Designing a helical minibinder against ribosomal protein uS8

A lone tryptophan ends the chain of small ribosomal subunit protein uS8 from Opitutus terrae, and its broad ring is the landmark of a binding site made mostly of strands and loops. This protein is the target, and the binder is a helical miniprotein of 77 residues. All structures and binding effects here are computed, not measured, and may be mistaken.

Target sequence: MTDPISDFLTRLRNASKARQAETTSPHSKLREAIAAILKAEGYIADYKDGTDAAGHKTLVVALKYVDSAPAITGLTRVSTPGRRLYYSYQEIPRVLNGLGISIVSTSRGLMKDADCRRNKAGGELICNVW

Starting binder sequence: DDAKILQTFDEFVQLTFKNGPTKKVIEKGRELFGKLRDDASKLVIIFQRLIKLAEGEGQENLTEAFKEILEYVESLQ

Computed backbone of the complex, before any changes:
């Protein structure tokens, strides 16, 4: 798998479109940190650790629906392993003028774009969510 | 393709924010979203969601602009 974050986001997108209650992916600290921001921003209901039949650690995400529609309208992978994109806190584009968020990997951890501006912390633009 | 769709929405949102929902901005919006006509049913769902979000944040200009383009996109089906 050449882009495990793109795989994770695709699983979230597909499960939301199919109106599934949950989706499962391989666990990683980065995937968990993304899930934490998604939960805090109201895009998912919850996340927890799990284990697959082979004993490998998983991340289980409970999807959120508002008025019978997925809380996640869209997800876009921005920076990829083959083409990493870095922004200063001043350069981070707003997603739909604030109706969405960006998730940025900074030296202080993953942050949404608004928190990057508040803390004057730039980094790698991971994905956009709306 | 979510990336192309988001880029189109961002461009339209920026135009609306800068200029308001003028006739020229709406005409440009119809041009932009007309290029995505193969995704019209998906676009309708997205516009409906974004209208609710813009209304909830009190963004009257963006709400008006989205409603105008939604009517157009619905006509493409």
């Amino acid at each position: 798998m050449t882009d495990p974050i793109s795989d994770f986001l695709t699983r979230l997108r597909n499960a939301s479109k199919a109106r599934q209650a949950e989706t499962t992916s391989p666990h990683s600290k980065l995937r968990e940190a993304i899930a934490a921001i998604l939960k805090a921003e109201g895009y998912i209901a919850d996340y927890k650790d799990g284990t697959d039949a082979a004993g490998h650690k998983t991340l289980v995400v409970a999807l959120k629906y508002v008025d019978s529609a997925p809380a996640i309208t869209g997800l876009t992978r921005v920076s990829t392993p083959g083409r990493r994109l870095y922004y200063s806190y001043q350069e981070i584009p707003r997603v739909l003028n604030g109706l969405g968020i960006s998730i940025v990997s900074t030296s202080r951890g993953l942050m949404k774009d608004a928190d990057c501006r508040r803390n004057k912390a730039g980094g790698e633009l991971i994905c956009n969510v709306w | 393709d979510d990336a192309k769709i988001l880029q189109t929405f961002d461009e339209f949102v920026q135009l609306t924010f800068k200029n308001g929902p003028t006739k020229k901005v709406i005409e440009k919006g119809r041009e932009l979203f007309g290029k995505l006509r193969d995704d019209a049913s998906k676009l309708v769902i997205i516009f409906q969601r974004l209208i609710k979000l813009a209304e909830g944040e009190g963004q009257e200009n963006l709400t008006e602009a989205f409603k105008e383009i939604l009517e157009y996109v619905e006509s493409l089906q």

In helix 1 of the starting binder, Asp2 forms a salt bridge with target Arg13 and rests on that tryptophan, Trp130. Binder Leu6, Asp10, Val13 and Phe17 run along the target loop that holds Leu96 and Asn97. From helix 3, Ile46 meets target Thr73, Leu50 meets target Leu96, and Lys52 pairs with target Asp67. Each mutant is compared with the parent, meaning the best design so far, and every mutation is in the binder.

Problem 1. What does p.Phe9Leu + p.Leu53Lys, in helices 1 and 3, do to the starting design?

Solution. It is expected to enhance affinity greatly, and this mutant becomes the parent. Phe9 only grazes target Leu96, whereas Leu9 settles against target Trp130. Leu53 hardly reaches target Leu99, but Lys53 hydrogen bonds to that residue's backbone and to target Tyr43. Lysine's long reach and donor tip plausibly suit these acceptors, although the credit cannot be divided between the mutations.

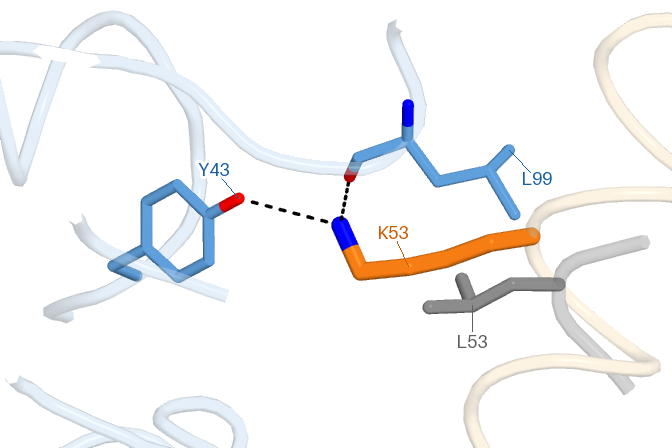
Close-up of p.Leu53Lys, with the old side chain gray, the new one orange, and target Tyr43 and Leu99 blue. Each close-up shows one of several predicted models, with close polar atoms joined by dashes; the description keeps to bonds found in a majority of the models.

Problem 2. How does p.Leu9Pro + p.Lys53Leu fare at those same positions?

Solution. A large reduction in affinity is expected, so the parent stays. The mutant cannot be placed on the target with confidence, leaving its contacts unknown. Proline probably disrupts helix 1 where Leu9 meets target Trp130, and a leucine side chain cannot make the hydrogen bonds of Lys53. Either change could be responsible.

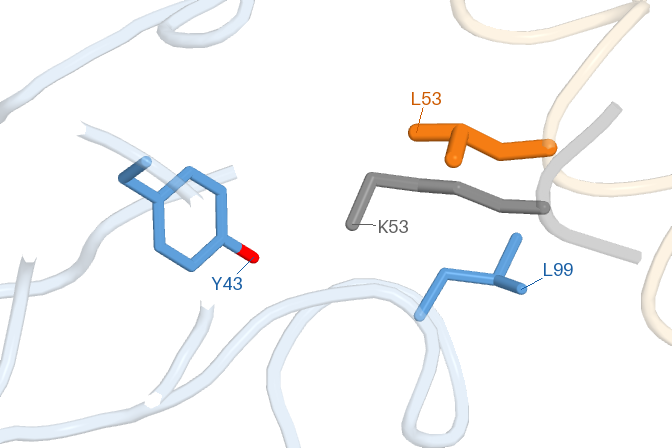
The p.Lys53Leu mutation beside target Tyr43 and Leu99.

Problem 3. What follows from p.Phe17Met, farther along helix 1?

Solution. This mutation is expected to enhance affinity and is carried forward. In the current parent, Phe17 merely brushes target Asn97, while Met17 lies against it. Binder Gln59 also gains a hydrogen bond to the Asn97 backbone. A flexible side chain may follow this loop more easily than a rigid ring.

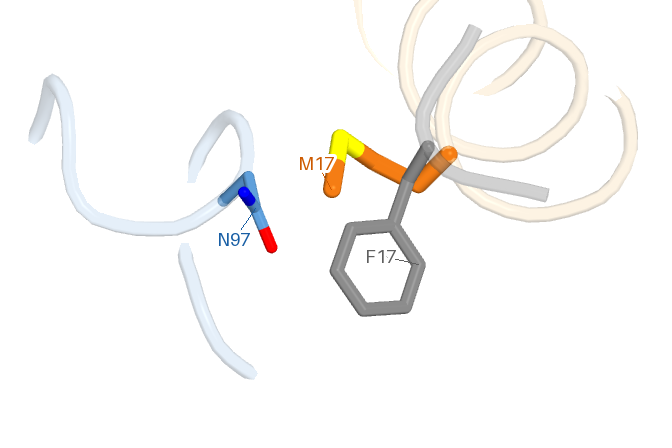
The p.Phe17Met mutation with target Asn97.

Problem 4. What happens when p.Leu6Phe puts an aromatic ring early in helix 1?

Solution. Predicted affinity is about the same, and Leu6 stays. The leucine nestles among target Leu96, Asn128 and Trp130. Phenylalanine keeps these partners and adds target Val95, while binder Leu62 comes to rest on target Asn97. There seems to be room for the ring, but the extra contact brings no clear benefit.

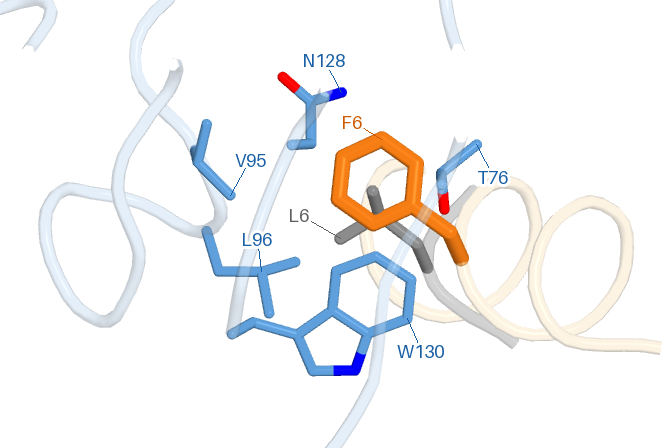
The p.Leu6Phe mutation among target Thr76, Val95, Leu96, Asn128 and Trp130.

Problem 5. What about the larger ring of p.Leu6Trp?

Solution. It is expected to reduce affinity and is set aside. Trp6 reaches target Val95 and retains Leu96 and Trp130, but gives up Asn128. Binder Asp2 also loses the hydrogen bond it makes in the parent to the backbone of target Leu75. The bulkier ring may shift the start of helix 1.

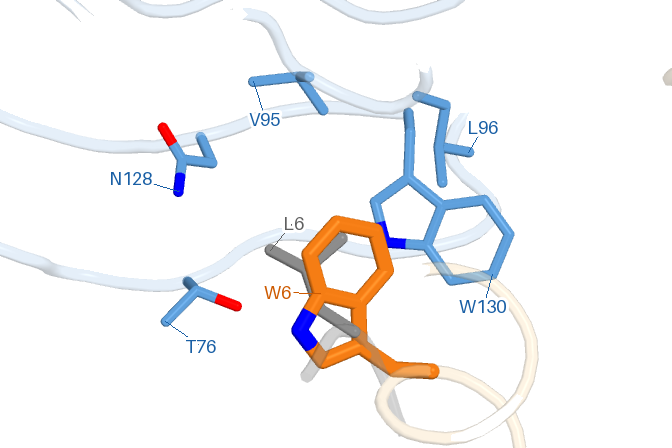
A view of p.Leu6Trp with target Val95, Leu96, Asn128 and Trp130.

Problem 6. How does the smaller, polar ring of p.Leu6His compare with the parent's leucine?

Solution. Affinity is expected to fall, so the parent is unchanged. His6 still touches target Leu96 and Trp130 but not Asn128, and a new contact between binder Leu62 and target Asn97 does not make up the difference. A polar ring is probably a poorer match for this largely hydrophobic patch.

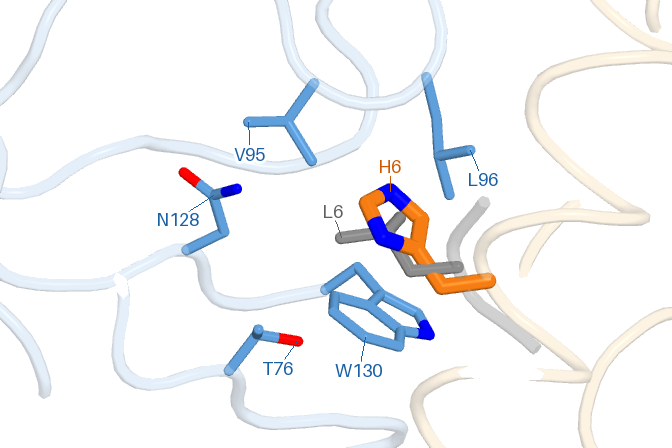
Target Val95, Leu96, Asn128 and Trp130 around p.Leu6His.

Problem 7. What is the effect of p.Leu6Ile + p.Arg49His, in helices 1 and 3?

Solution. The pair is expected to reduce affinity and is dropped. Ile6 keeps target Leu96 and Trp130 but misses Asn128, and binder Asp2 loses its bond to target Leu75. Arg49 hydrogen bonds to the backbone of target Pro70, whereas the shorter His49 only skims Pro70 and Thr73. Isoleucine's branching, histidine's limited reach or both could explain the result.

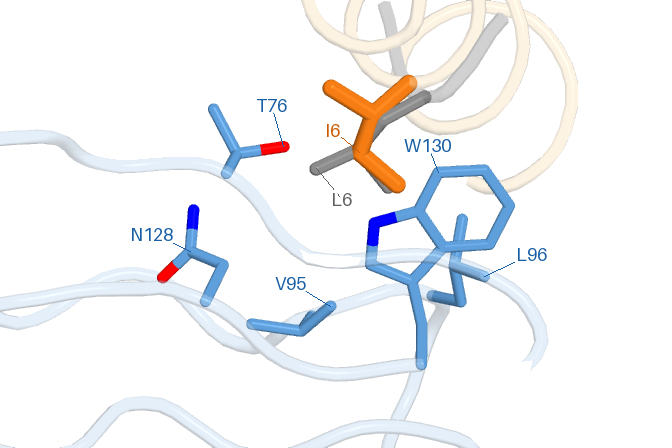
Close-up of p.Leu6Ile with target Val95, Leu96, Asn128 and Trp130.

Problem 8. What does p.Leu62His do in helix 4?

Solution. Reduced affinity is expected, and Leu62 remains. The leucine lightly touches target Leu96, Asn97 and Leu99, while histidine makes a hydrogen bond to Asn97. However, binder Gln59 loses its bond to the Asn97 backbone, binder Ala54 leaves Leu99, and binder Arg49 replaces Ile46 against target Thr73. The new bond appears to come at the expense of the surrounding fit.

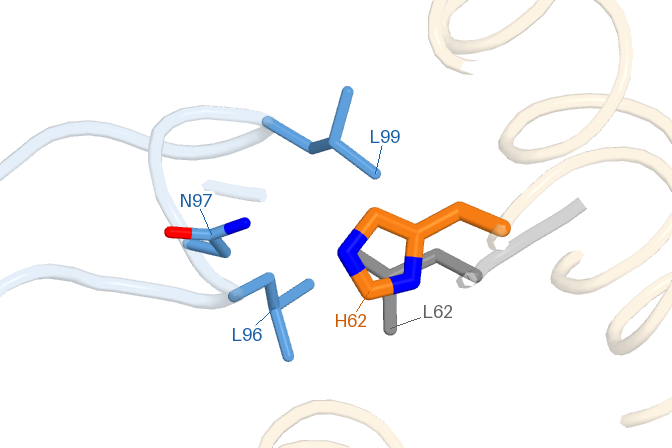
The p.Leu62His mutation near target Leu96, Asn97 and Leu99.

Problem 9. How does the binder respond to p.Val13His + p.Glu57Ile, in helices 1 and 3?

Solution. Predicted affinity drops sharply, and neither mutation is kept. No reliable bound arrangement emerges. In the parent, Val13 sits against target Leu96 and Asn97, while Glu57 only just reaches target Gly98 and Leu99. Crowding by histidine at position 13 is a reasonable guess, but this mutant does not isolate it.

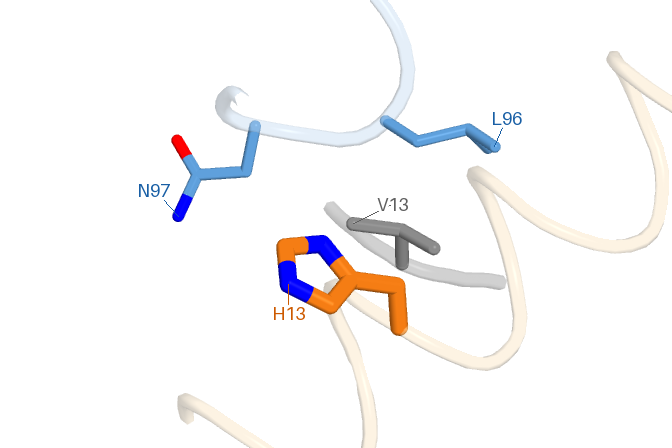
The p.Val13His mutation with target Leu96 and Asn97.

Problem 10. What comes of p.Lys53Leu + p.Leu62Tyr, in helices 3 and 4?

Solution. Together they are expected to reduce affinity greatly, so the parent stands. Leu53 forfeits the lysine's hydrogen bonds to target Tyr43 and Leu99, keeping only a faint touch on Leu99. Tyr62 leans on target Asn97 and hydrogen bonds to it, but binder Met17 loses its packing there and Gln59 its bond to the backbone. Binder Ala54 also parts from Leu99. Both mutations may contribute.

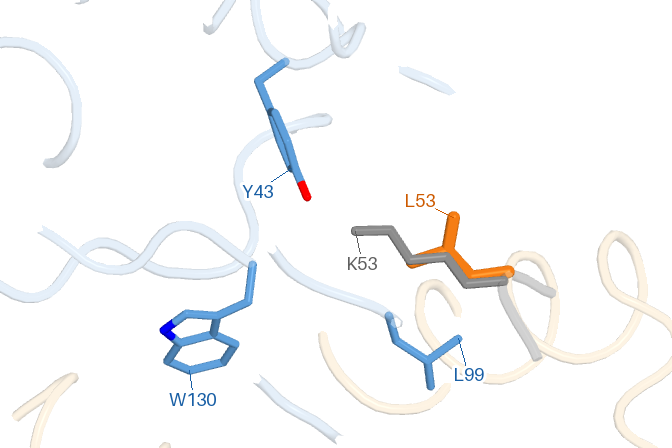
A view of p.Lys53Leu with target Tyr43, Leu99 and Trp130.

Problem 11. What happens when p.Asp10Gln swaps an acid for an amide in helix 1?

Solution. The swap is expected to enhance affinity, and this mutant is the new parent. Asp10 hydrogen bonds to the backbone of target Leu96. Gln10 does too, but also bonds to the backbone of target Arg94 and lies against Val95 and Leu96. Glutamine is longer and can both donate and accept hydrogen bonds, which likely suits an exposed stretch of backbone.

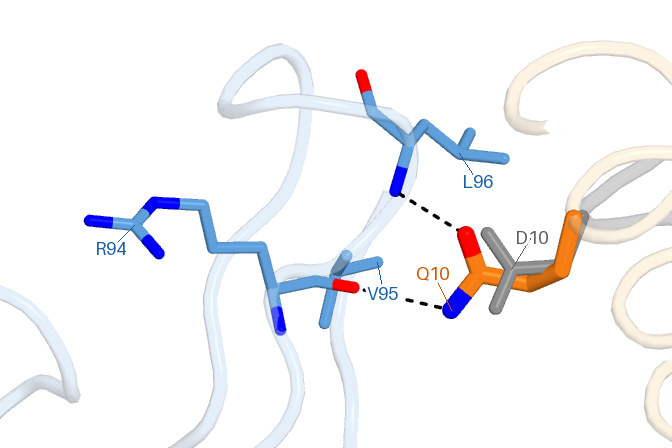
The p.Asp10Gln mutation alongside target Arg94, Val95 and Leu96.

Problem 12. How does a positive charge fare there, in p.Gln10Lys?

Solution. A steep loss of affinity is expected, so Gln10 is retained. Lys10 loses the backbone bonds and scarcely meets target Leu96 and Asn128. Binder Leu50 also comes away from Leu96, and binder Lys42 ends up near the like charge of target Lys17. Unlike aspartate and glutamine, charged lysine cannot accept a hydrogen bond, which may be what this loop requires.

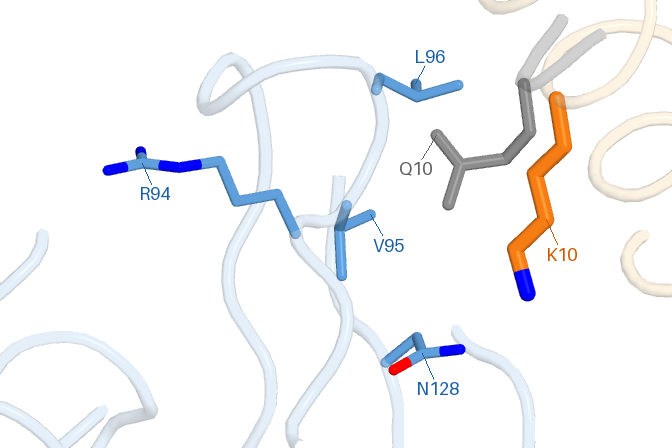
Target Arg94, Val95, Leu96 and Asn128 around p.Gln10Lys.

Problem 13. What does p.Ala3Met do near the start of helix 1?

Solution. It is expected to leave affinity essentially unchanged and is not adopted. Ala3 is just within reach of target Thr76, and methionine makes fuller contact with it. That contact may be too peripheral to matter much.

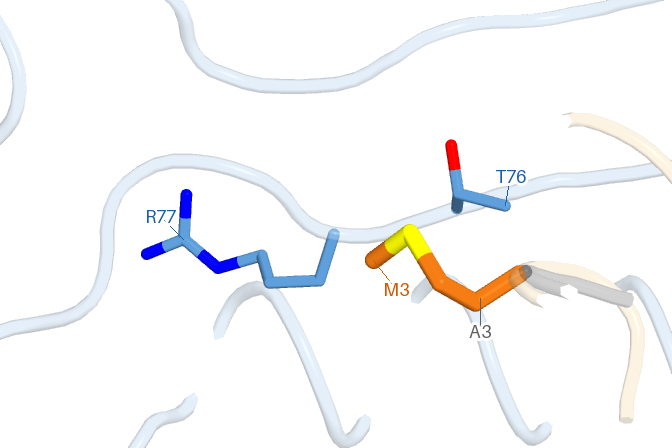
The p.Ala3Met mutation with target Thr76 and Arg77.

Problem 14. What results from removing a charge in helix 3 with p.Glu57Ala?

Solution. Little change in affinity is predicted, and the parent keeps Glu57. The glutamate grazes target Gly98 and Leu99, and alanine grazes Leu99 alone. Neither side chain seems to contribute much to the interface.

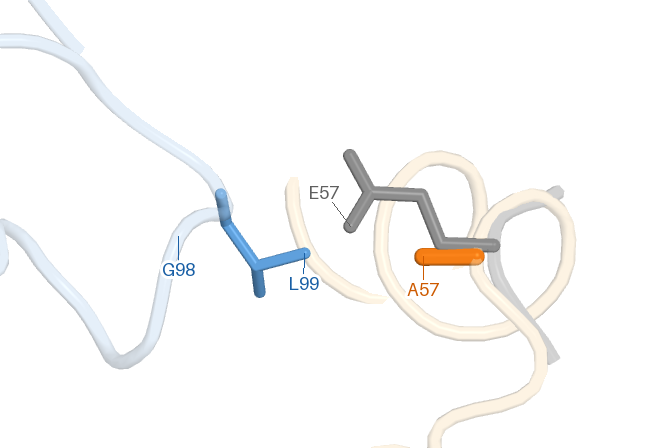
The p.Glu57Ala mutation beside target Gly98 and Leu99.

Problem 15. How does p.Leu62Pro in helix 4 turn out?

Solution. Affinity is expected to hold about level, and the parent stays. Leu62 rests on target Asn97 in this parent, whereas proline has no lasting target contact. Binder Arg49 also takes over from Ile46 at target Thr73. The leucine's contact thus looks dispensable, suggesting that the earlier histidine costs more by what it disturbs than by what it replaces.

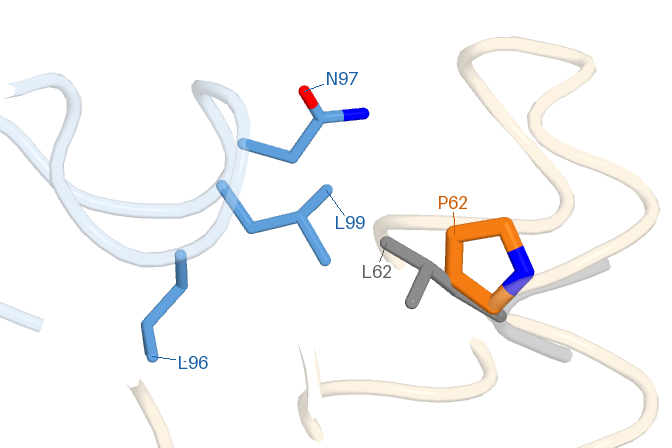
Close-up of p.Leu62Pro with target Leu96, Asn97 and Leu99.

Problem 16. What is the outcome of p.Leu6Met + p.Glu57Ile, in helices 1 and 3?

Solution. This mutant is expected to reduce affinity greatly and is not kept. Met6 trades target Asn128 for Val95, and Ile57 lies against target Leu99. Meanwhile, binder Asp2 and Gln59 lose their bonds to the backbones of target Leu75 and Asn97, respectively, and binder Gln10 slips off Val95. The new packing may pull the binder out of register, though neither mutation can be blamed alone.

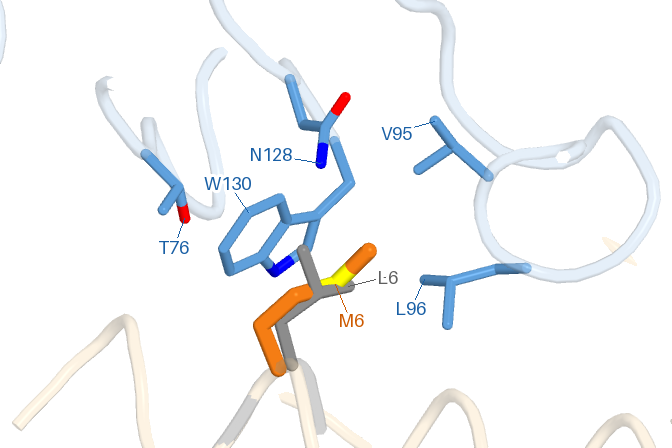
The p.Leu6Met mutation among target Val95, Leu96, Asn128 and Trp130.

The best design overall is the mutant of Problem 11, which carries p.Phe9Leu + p.Asp10Gln + p.Phe17Met + p.Leu53Lys. Its interface is modelled with confidence, and its predicted affinity is far above that of the start.

Final binder sequence: DDAKILQTLQEFVQLTMKNGPTKKVIEKGRELFGKLRDDASKLVIIFQRLIKKAEGEGQENLTEAFKEILEYVESLQ

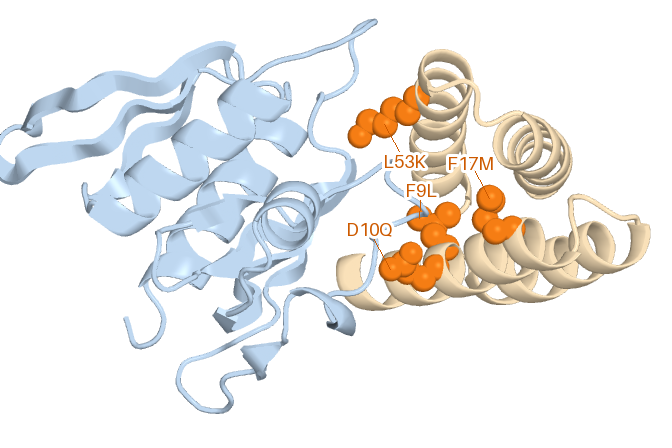
The whole final complex, with the target pale blue, the binder pale orange, and side chains that differ from the start as orange spheres.

The predictions favor a binder that covers target Leu96 and Trp130 with hydrophobic side chains, here Ile5, Leu6, Leu9 and Val13 from helix 1 and Ile46 and Leu50 from helix 3. Binder position 6 does best with leucine or phenylalanine, the only residues tried there that keep contact with target Asn128. At position 17, flexible methionine is preferred to phenylalanine against target Asn97.

Around this core, the predictions favor polar side chains that reach the target's backbone: binder Gln10 to Arg94 and Leu96, Gln59 to Asn97, Asp2 to Leu75, and Lys53 to Leu99. Lys53 also bonds to target Tyr43, although it is never varied alone. Salt bridges from binder Asp2 and Lys52 to target Arg13 and Asp67 complete the pattern.

They disfavor lysine at binder position 10, tryptophan or histidine at 6, and histidine at 62. Paired mutations also cast doubt on proline at 9, histidine at 13, leucine at 53 and isoleucine at 57. An added contact is not enough by itself to raise predicted affinity, and mutants that gain one while losing a hydrogen bond to the target's backbone consistently fare worse.